Edits at the Interface of a Minibinder for Ribosome-Binding Factor A

The target was ribosome-binding factor A from Candidatus Taylorbacteria, a member of a bacterial protein family that helps the small ribosomal subunit mature. The sequence used may be one domain of the protein. Every structure and every outcome described here was computed; none was measured in a laboratory.

Target sequence: MKTDHRSERILSLIARFSAEYIARETGGHSLITVTRVELSDTLKYATIFFTVYPESEEEAALKFLQRRTNDMRGYIDEHVRMAQVPRLKCEIDWGEKNRQKIEDISAKDQKRK

The site combined three surfaces. One was helical, running from His5 to Arg24, with basic residues at Arg9 and Arg16. The second was a strand region around Thr33 to Val37, with Thr51 and Tyr53 nearby. The third was a helix carrying the acids Glu96, Glu103 and Asp104. A loop from Thr26 to Ser30 lay at one edge.

The binder was a 63-residue minibinder whose two main helices both faced the target.

Starting binder sequence: NPLRTIRRQLRAVLSQMYQVAKNYIDSGGDDEEELRRIIDDGLPYFRAFVRRAEKHLRWLASQ

Folding the sequences together gives this model.
């Protein structure tokens, strides 16, 4: 029944500092948003999920962030005194992207209301 | 539409902030100071979103 609530503190730190890193290191031509963070069961990996607007900038943003995972981990380590900062992976939040597409369909259907 | 996108991204950001705090409590977390630190992390996480949204809107206005 009892789960390990300590991971939530780690999640909050990673979400905070990954979002800060992205805000400092990316230009205004795209909107990159950290939408969710997951930790692996062993706490050795953290996956940072993000969305990109416009969609045409998505591939470039993904490549940029994937090339910067070690730098981002260093940024987190610099600001958080943890015994082991998880290794980072950056992935498109397909779930959130799909939710947004569903909302666009619904909004289009109700444009006369 | 960038404003509609920003609104949807705001919901996702707020949802992440809420879920972390909720999951801490639901999993048996009872340390007031630890919960405060979780909530405190939410503020700069939210501010980073605001900075990104503002920067993007300024870029669009300059086009």

This design was the first baseline. In each round a few edits were made together in the baseline, and the edited design replaced it only if predicted to be better.

The first round changed binder proline 2 to glycine and alanine 53 to glycine. The pair was predicted to be severely damaging, and the baseline stayed. Pro2 had sat at the margin of target Tyr53, and Ala53 at the margin of target Leu31. The edited design had no reliable predicted placement on the target, so its contacts cannot be read. Glycine makes helices more flexible, which may have contributed.

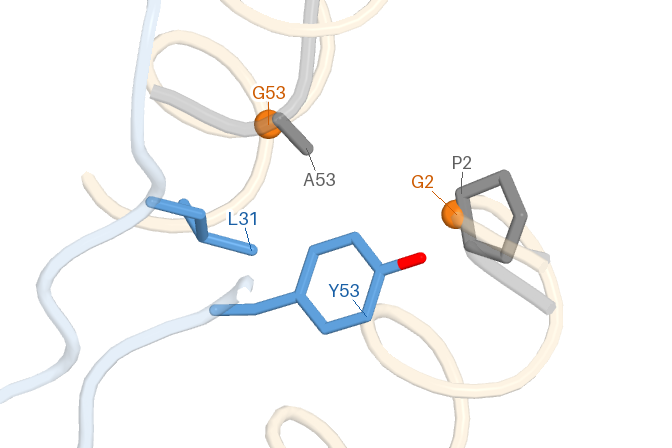
Proline 2 to glycine and alanine 53 to glycine, with the old side chain in gray, the new one in orange, and target residues Leu31 and Tyr53 in blue. Each close-up shows one of several predicted models, with close polar atoms joined by dashes; the text follows the consensus of the predictions, so the two can differ.

The second round changed binder glutamine 9 to asparagine and arginine 37 to aspartate. Together they were predicted to be advantageous, and both entered the baseline. Asn9 still packed against target Thr33 but now hydrogen-bonded to Thr33 and Gln100 instead of Thr51. Arg37 had lain against target Arg9, like charge beside like. Asp37 kept that contact without the repulsion, a likely benefit, though the round did not separate the two edits.

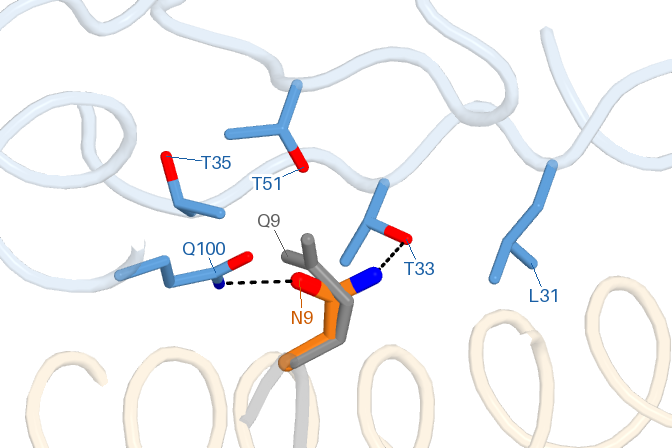
Glutamine 9 to asparagine, near target residues Leu31, Thr33, Thr35, Thr51 and Gln100.

In the third round, binder asparagine 1 became threonine and valine 13 became threonine. The prediction was damaging, so neither was kept. Position 1 held its backbone hydrogen bond to target Tyr53, and position 13 stayed at the fringe of Thr33 and Val34. Binder Gln16 lost its bond to the backbone of Val37, but the contacts do not clearly explain the result.

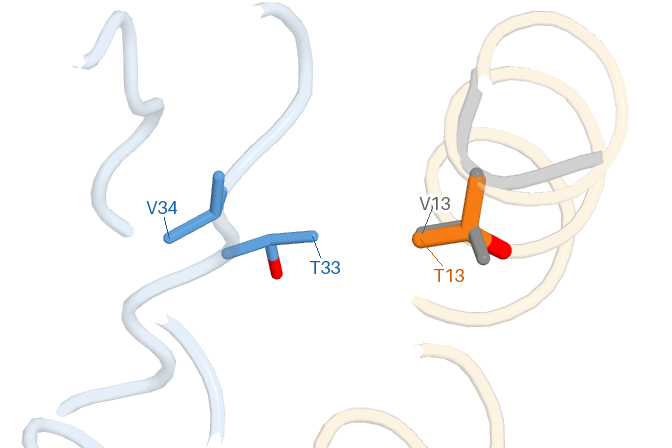
Valine 13 to threonine, beside target residues Thr33 and Val34.

The fourth round paired asparagine 9 to histidine with tyrosine 45 to glutamate in the binder. This was predicted to be damaging, and the baseline held. His9 reached target Leu31 and Thr51 but gave up Gln100. Tyr45 had packed against Ala15, Arg16, Ala19 and Val34 and bonded to the backbone of Val34; Glu45 touched only Ala15 and Arg16. The lost aromatic bulk at 45 may have mattered, though His9 cannot be excluded as a cause.

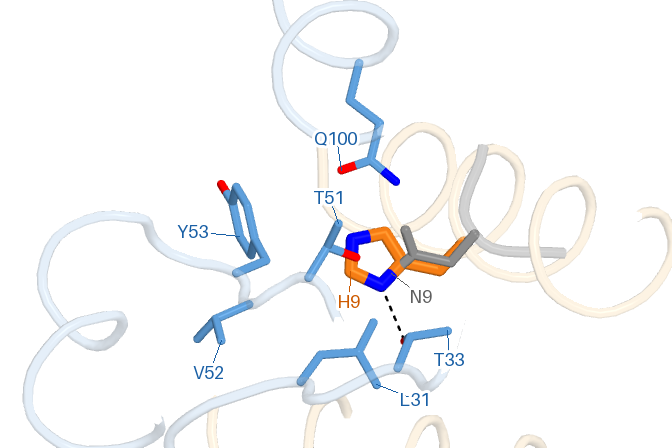
Asparagine 9 to histidine, with target residues Leu31, Thr33, Thr51, Val52, Tyr53 and Gln100.

Next, binder arginine 4 was changed to alanine and alanine 48 to leucine. The two were predicted to be damaging and were dropped. Arg4 had been near target Lys111, a like charge, and Ala4 made no lasting contact. Leu48 still packed against Ala19 and Glu20. Elsewhere, binder Asp41 lost its hydrogen bond to Ser12. The larger leucine may have disturbed the fit, but the contacts leave this unsettled.

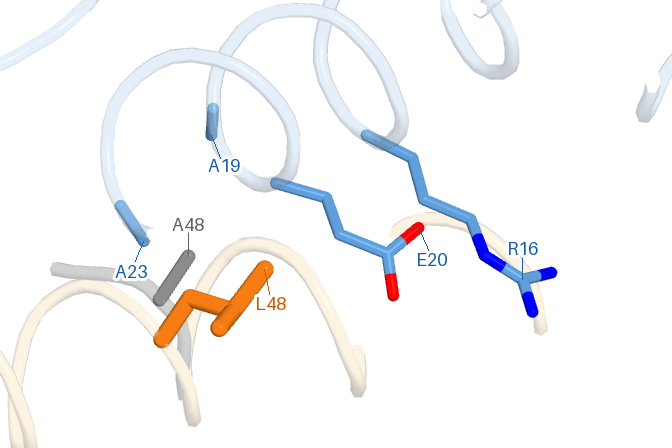
Alanine 48 to leucine, with target residues Arg16, Ala19, Glu20 and Ala23.

The sixth round made three binder edits: arginine 8 to glutamine, tyrosine 24 to tryptophan and phenylalanine 49 to aspartate. They were predicted to be severely damaging, and the baseline was unchanged. Arg8 had formed salt bridges with target Glu103 and Asp104, Tyr24 had packed on His5 and Glu8, and Phe49 on Thr33. No dependable placement emerged for the edited design. Swapping an aromatic ring for a charge at 49 is one plausible cause, but it was not isolated.

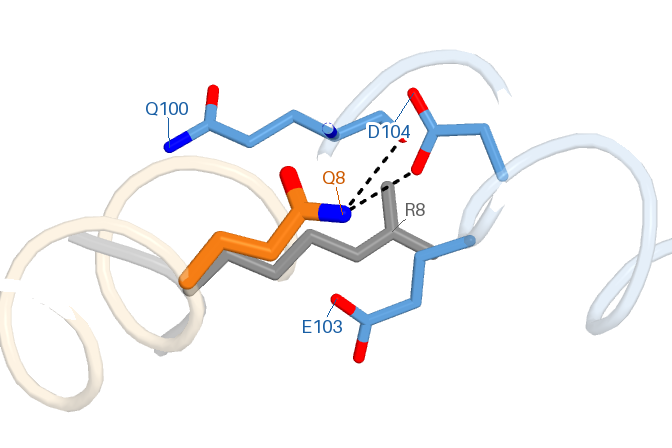
Arginine 8 to glutamine, near target residues Gln100, Glu103 and Asp104.

The seventh round combined arginine 8 to valine with isoleucine 38 to methionine, again in the binder. The combination was predicted to be damaging and was not adopted. Val8 kept only Gln100, losing both salt bridges, while Met38 held Glu8 and Arg9 but lost Ser12. Binder Arg11 also lost its salt bridge with Glu96. Weaker charge pairing with the target's acids, across positions 8 and 11, may account for the result.

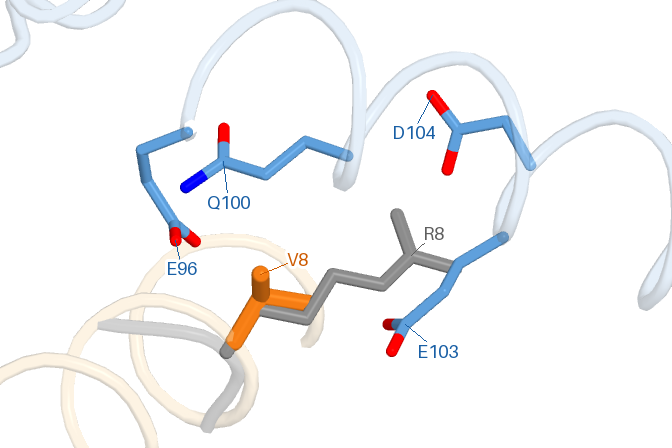
Arginine 8 to valine, with target residues Glu96, Gln100, Glu103 and Asp104.

Round eight changed binder arginine 8 to glutamine, glutamine 16 to tyrosine and arginine 52 to serine. As a set they were predicted to be advantageous, and all three joined the baseline. Gln8 replaced salt bridges with hydrogen bonds to Glu103, Asp104 and the backbone of Gln100. Tyr16 kept Arg36 and the bond to the backbone of Val37 while adding Ala15 and Thr35. Ser52 gave up bonds to the backbone of Gly27 and Ser30. The broader aromatic surface at 16 may have helped, but credit cannot be divided.

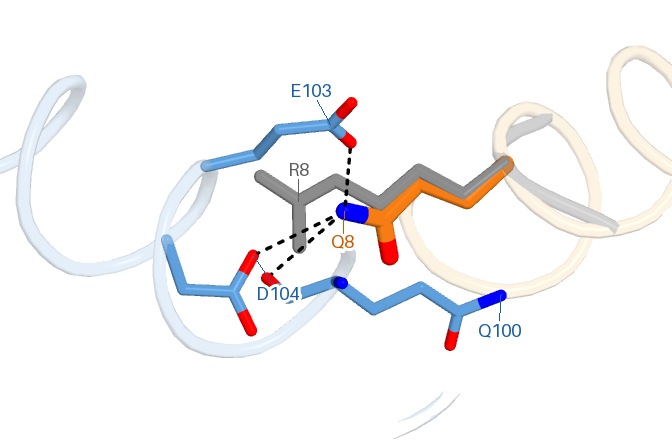
Arginine 8 to glutamine, with target residues Gln100, Glu103 and Asp104.

The ninth round changed binder arginine 4 to phenylalanine, arginine 51 to serine and histidine 56 to phenylalanine. It was predicted to be severely damaging, and the baseline remained. Arg4 now had a salt bridge with target Asp104 and a bond to the backbone of Glu103. Arg51 packed on Ala23 and Arg24, and His56 on Ser30 and Leu31. The edited design had no trustworthy placement. Phenylalanine cannot pair with an acid, so the change at 4 is a reasonable suspect.

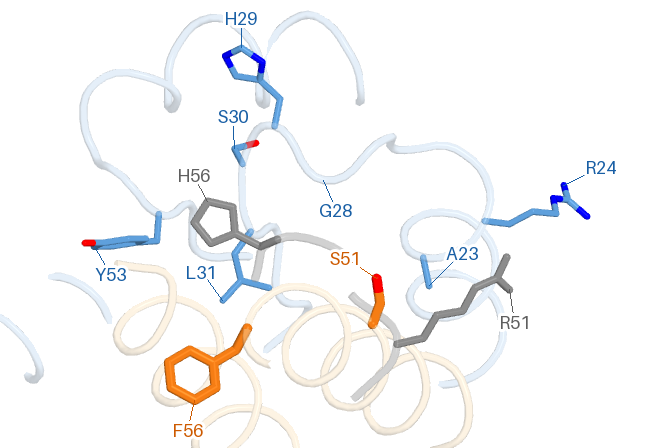
Histidine 56 to phenylalanine and arginine 51 to serine, laid onto the earlier design's pose, with target residues Ala23, Arg24, Gly28, His29, Ser30, Leu31 and Tyr53.

In the tenth round, binder arginine 11 became leucine, valine 13 became alanine and tyrosine 24 became arginine. These were predicted to be damaging and were set aside. Arg11 had formed salt bridges with target Glu96 and Glu103; Leu11 and Ala13 made no lasting contact. Arg24 bonded to Ser12 but lost His5 and sat near Arg9. Charge offers one explanation: pairing was lost at 11 and repulsion introduced at 24.

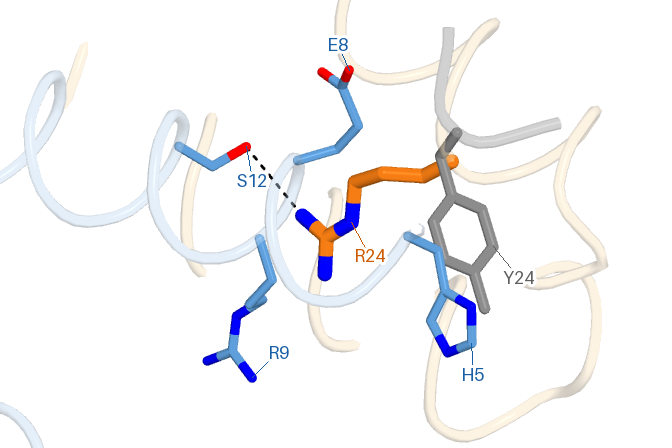
Tyrosine 24 to arginine, with target residues His5, Glu8, Arg9 and Ser12.

The eleventh round tried tyrosine 24 to phenylalanine and alanine 53 to valine in the binder. Both together were predicted to be tolerated, with no real change, so the baseline stood. Phe24 packed on target His5 and Glu8 just as Tyr24 had, suggesting that the ring mattered more than the hydroxyl. Val53 made firmer contact with Leu31.

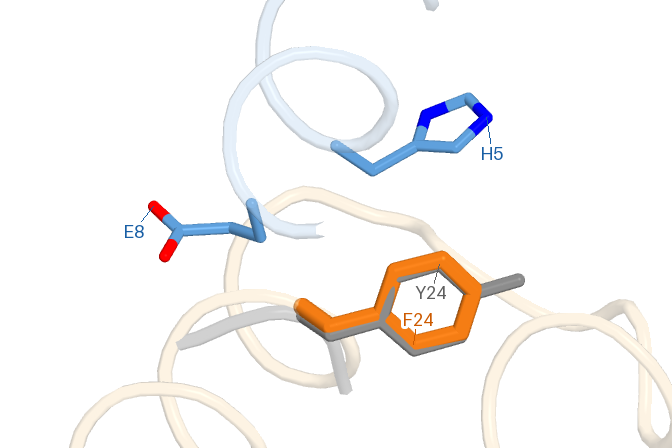
Tyrosine 24 to phenylalanine, against target residues His5 and Glu8.

Round twelve changed binder alanine 12 to glutamate and tyrosine 16 to phenylalanine. The prediction was again tolerated, and the baseline did not move. Glu12 gained a salt bridge with target Arg99 but lay close to Glu96, effects that may have offset each other. Phe16 kept Ala15 and Arg36 and packed on Val37, without the former backbone bond.

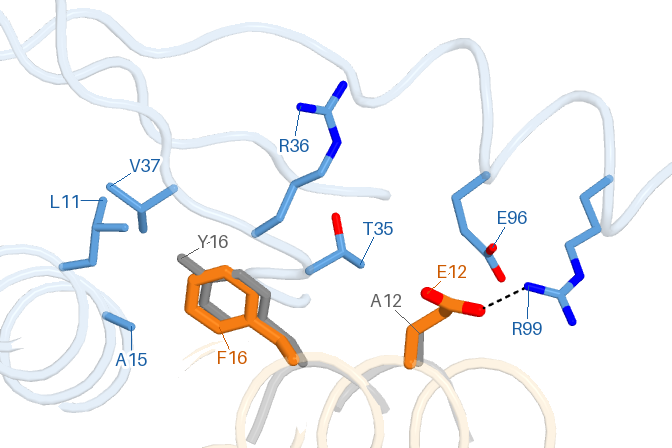
Tyrosine 16 to phenylalanine and alanine 12 to glutamate, with target residues Leu11, Ala15, Thr35, Arg36, Val37, Glu96 and Arg99.

Round thirteen took binder serine 27 to glycine and tryptophan 59 to phenylalanine. The edits were predicted to be tolerated, neither helping nor hurting appreciably, and were not carried forward. Gly27 replaced packing on target His5 with a backbone hydrogen bond to it. Phe59 still covered Gly28 and His29, so a smaller aromatic seemed sufficient there.

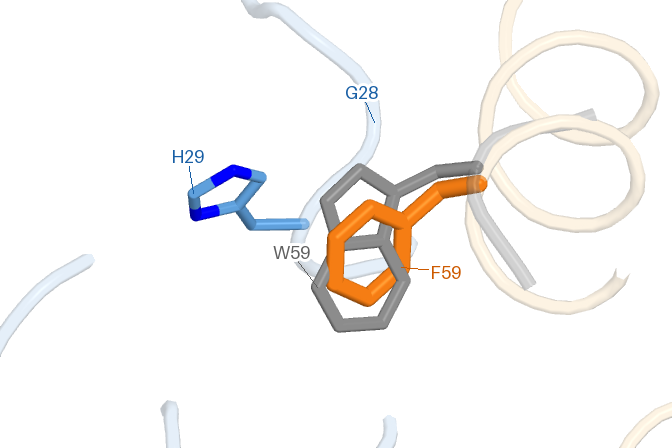
Tryptophan 59 to phenylalanine, over target residues Gly28 and His29.

For the fourteenth round, binder glutamine 8 became alanine and aspartate 37 became serine. Little changed: the pair was predicted to be tolerated, and the baseline was retained. Ala8 packed on target Gln100 but lost every hydrogen bond Gln8 had made, which suggests those bonds added little. Ser37 still rested on Arg9, also without a like charge.

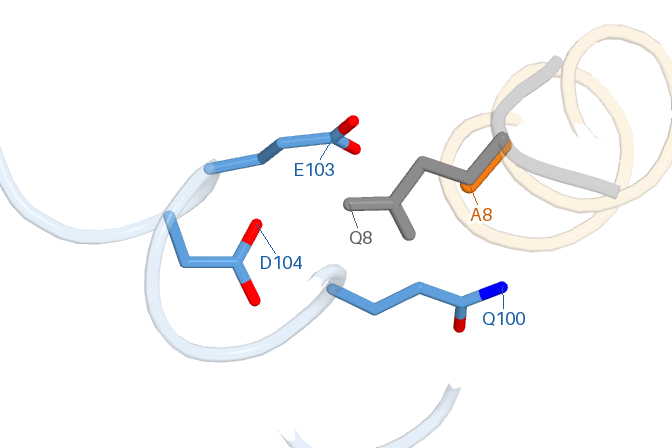
Glutamine 8 to alanine, with target residues Gln100, Glu103 and Asp104.

The fifteenth round changed binder tyrosine 16 to tryptophan and histidine 56 to phenylalanine. This too was predicted to be tolerated, leaving the baseline as it was. Trp16 packed on target Leu11, Ala15, Arg36 and Val37. Phe56 lost the bond to the backbone of Gly28 but spread over His29, Ser30, Leu31, Tyr53 and Pro54, wider packing that may have compensated.

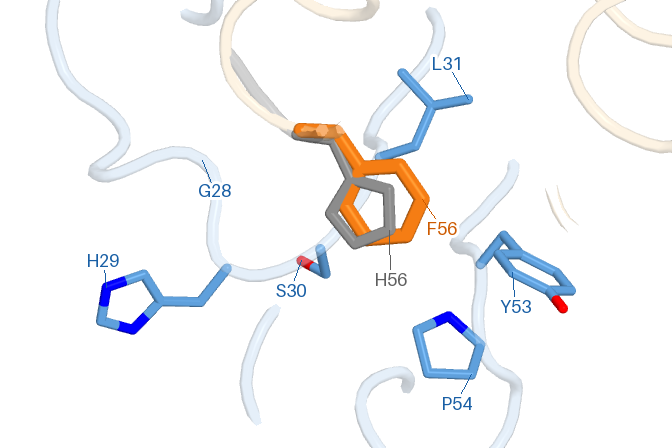
Histidine 56 to phenylalanine, with target residues Gly28, His29, Ser30, Leu31, Tyr53 and Pro54.

Round sixteen brought asparagine 9 to aspartate, aspartate 41 to glutamate and tyrosine 45 to isoleucine in the binder. The trio was predicted to be damaging and was rejected. Asp9 kept its target contacts and added a bond to Thr51. Glu41, however, lost the salt bridges to Arg9 and Arg16, and Ile45 lost Ala19 and Val34. Glutamate has the same charge as aspartate but is longer, so a poorer fit at 41 may have contributed, as may the missing ring at 45.

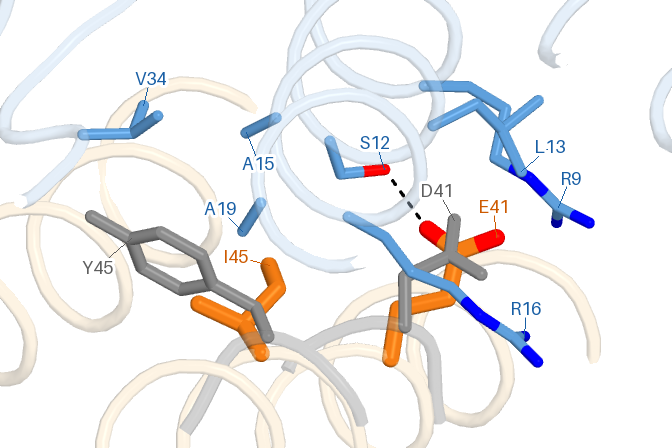
Aspartate 41 to glutamate and tyrosine 45 to isoleucine, with target residues Arg9, Ser12, Leu13, Ala15, Arg16, Ala19 and Val34.

The seventeenth round changed binder threonine 5 to serine and serine 27 to alanine. They were predicted to be tolerated, and the baseline was kept. Ser5 still packed on target Tyr53, and Ala27 touched Asp4 as well as His5. Small side chains appeared interchangeable at both positions.

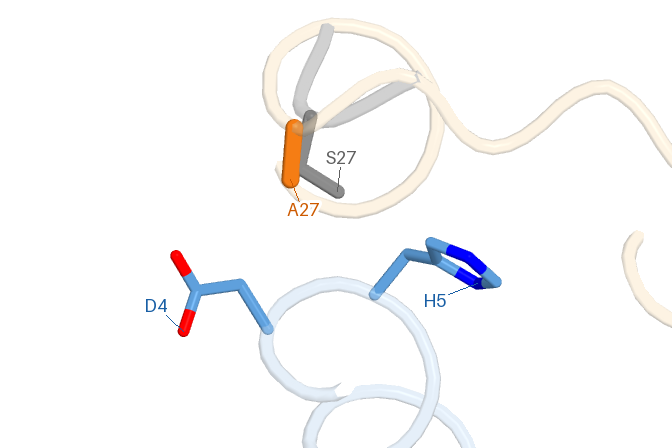
Serine 27 to alanine, with target residues Asp4 and His5.

The best design overall was therefore the baseline set in round eight, carrying Gln8, Asn9, Tyr16, Asp37 and Ser52. It was predicted to be a large improvement on the starting design, with a confidently modelled interface.

Final binder sequence: NPLRTIRQNLRAVLSYMYQVAKNYIDSGGDDEEELRDIIDDGLPYFRAFVRSAEKHLRWLASQ

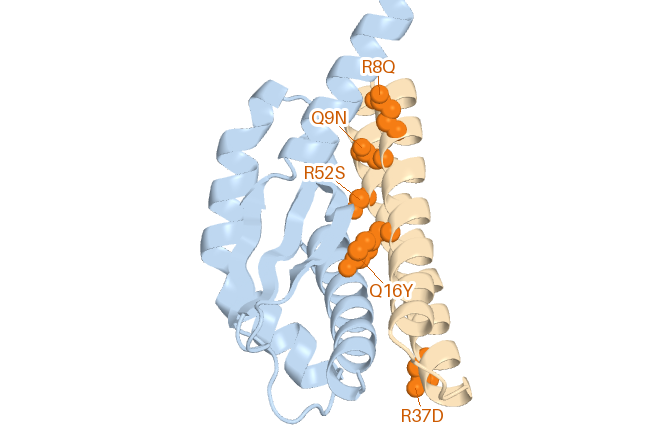
The whole final complex, target in pale blue and binder in pale orange, with side chains that differ from the start shown as orange spheres.

The predictions favor a binder that matches each part of this target with suitable chemistry. Against the basic patch, Asp41 pairs with target Arg9 and Arg16, and position 37 should avoid a positive charge. Against the acidic helix, Arg4 and Arg11 supply the charge pairing; replacing either coincided with a worse prediction, though always alongside other edits. Position 8 is more forgiving, since glutamine and alanine both served in the final background.

Aromatic side chains suit several positions. Tyr45 covers Ala15, Arg16, Ala19 and Val34, and both rounds that removed its ring were predicted to be damaging. Position 16 accepted tyrosine, phenylalanine or tryptophan. Position 24 accepted tyrosine or phenylalanine, while arginine there belonged to a damaging set. Position 59 needs an aromatic less strictly defined than tryptophan, and position 56 took histidine or phenylalanine. Small residues suffice at 5 and 27.

The things to avoid are less certain, because edits came in groups: glycine at 2 and 53, aspartate in place of Phe49, and the loss of positive charge at 4 or 11.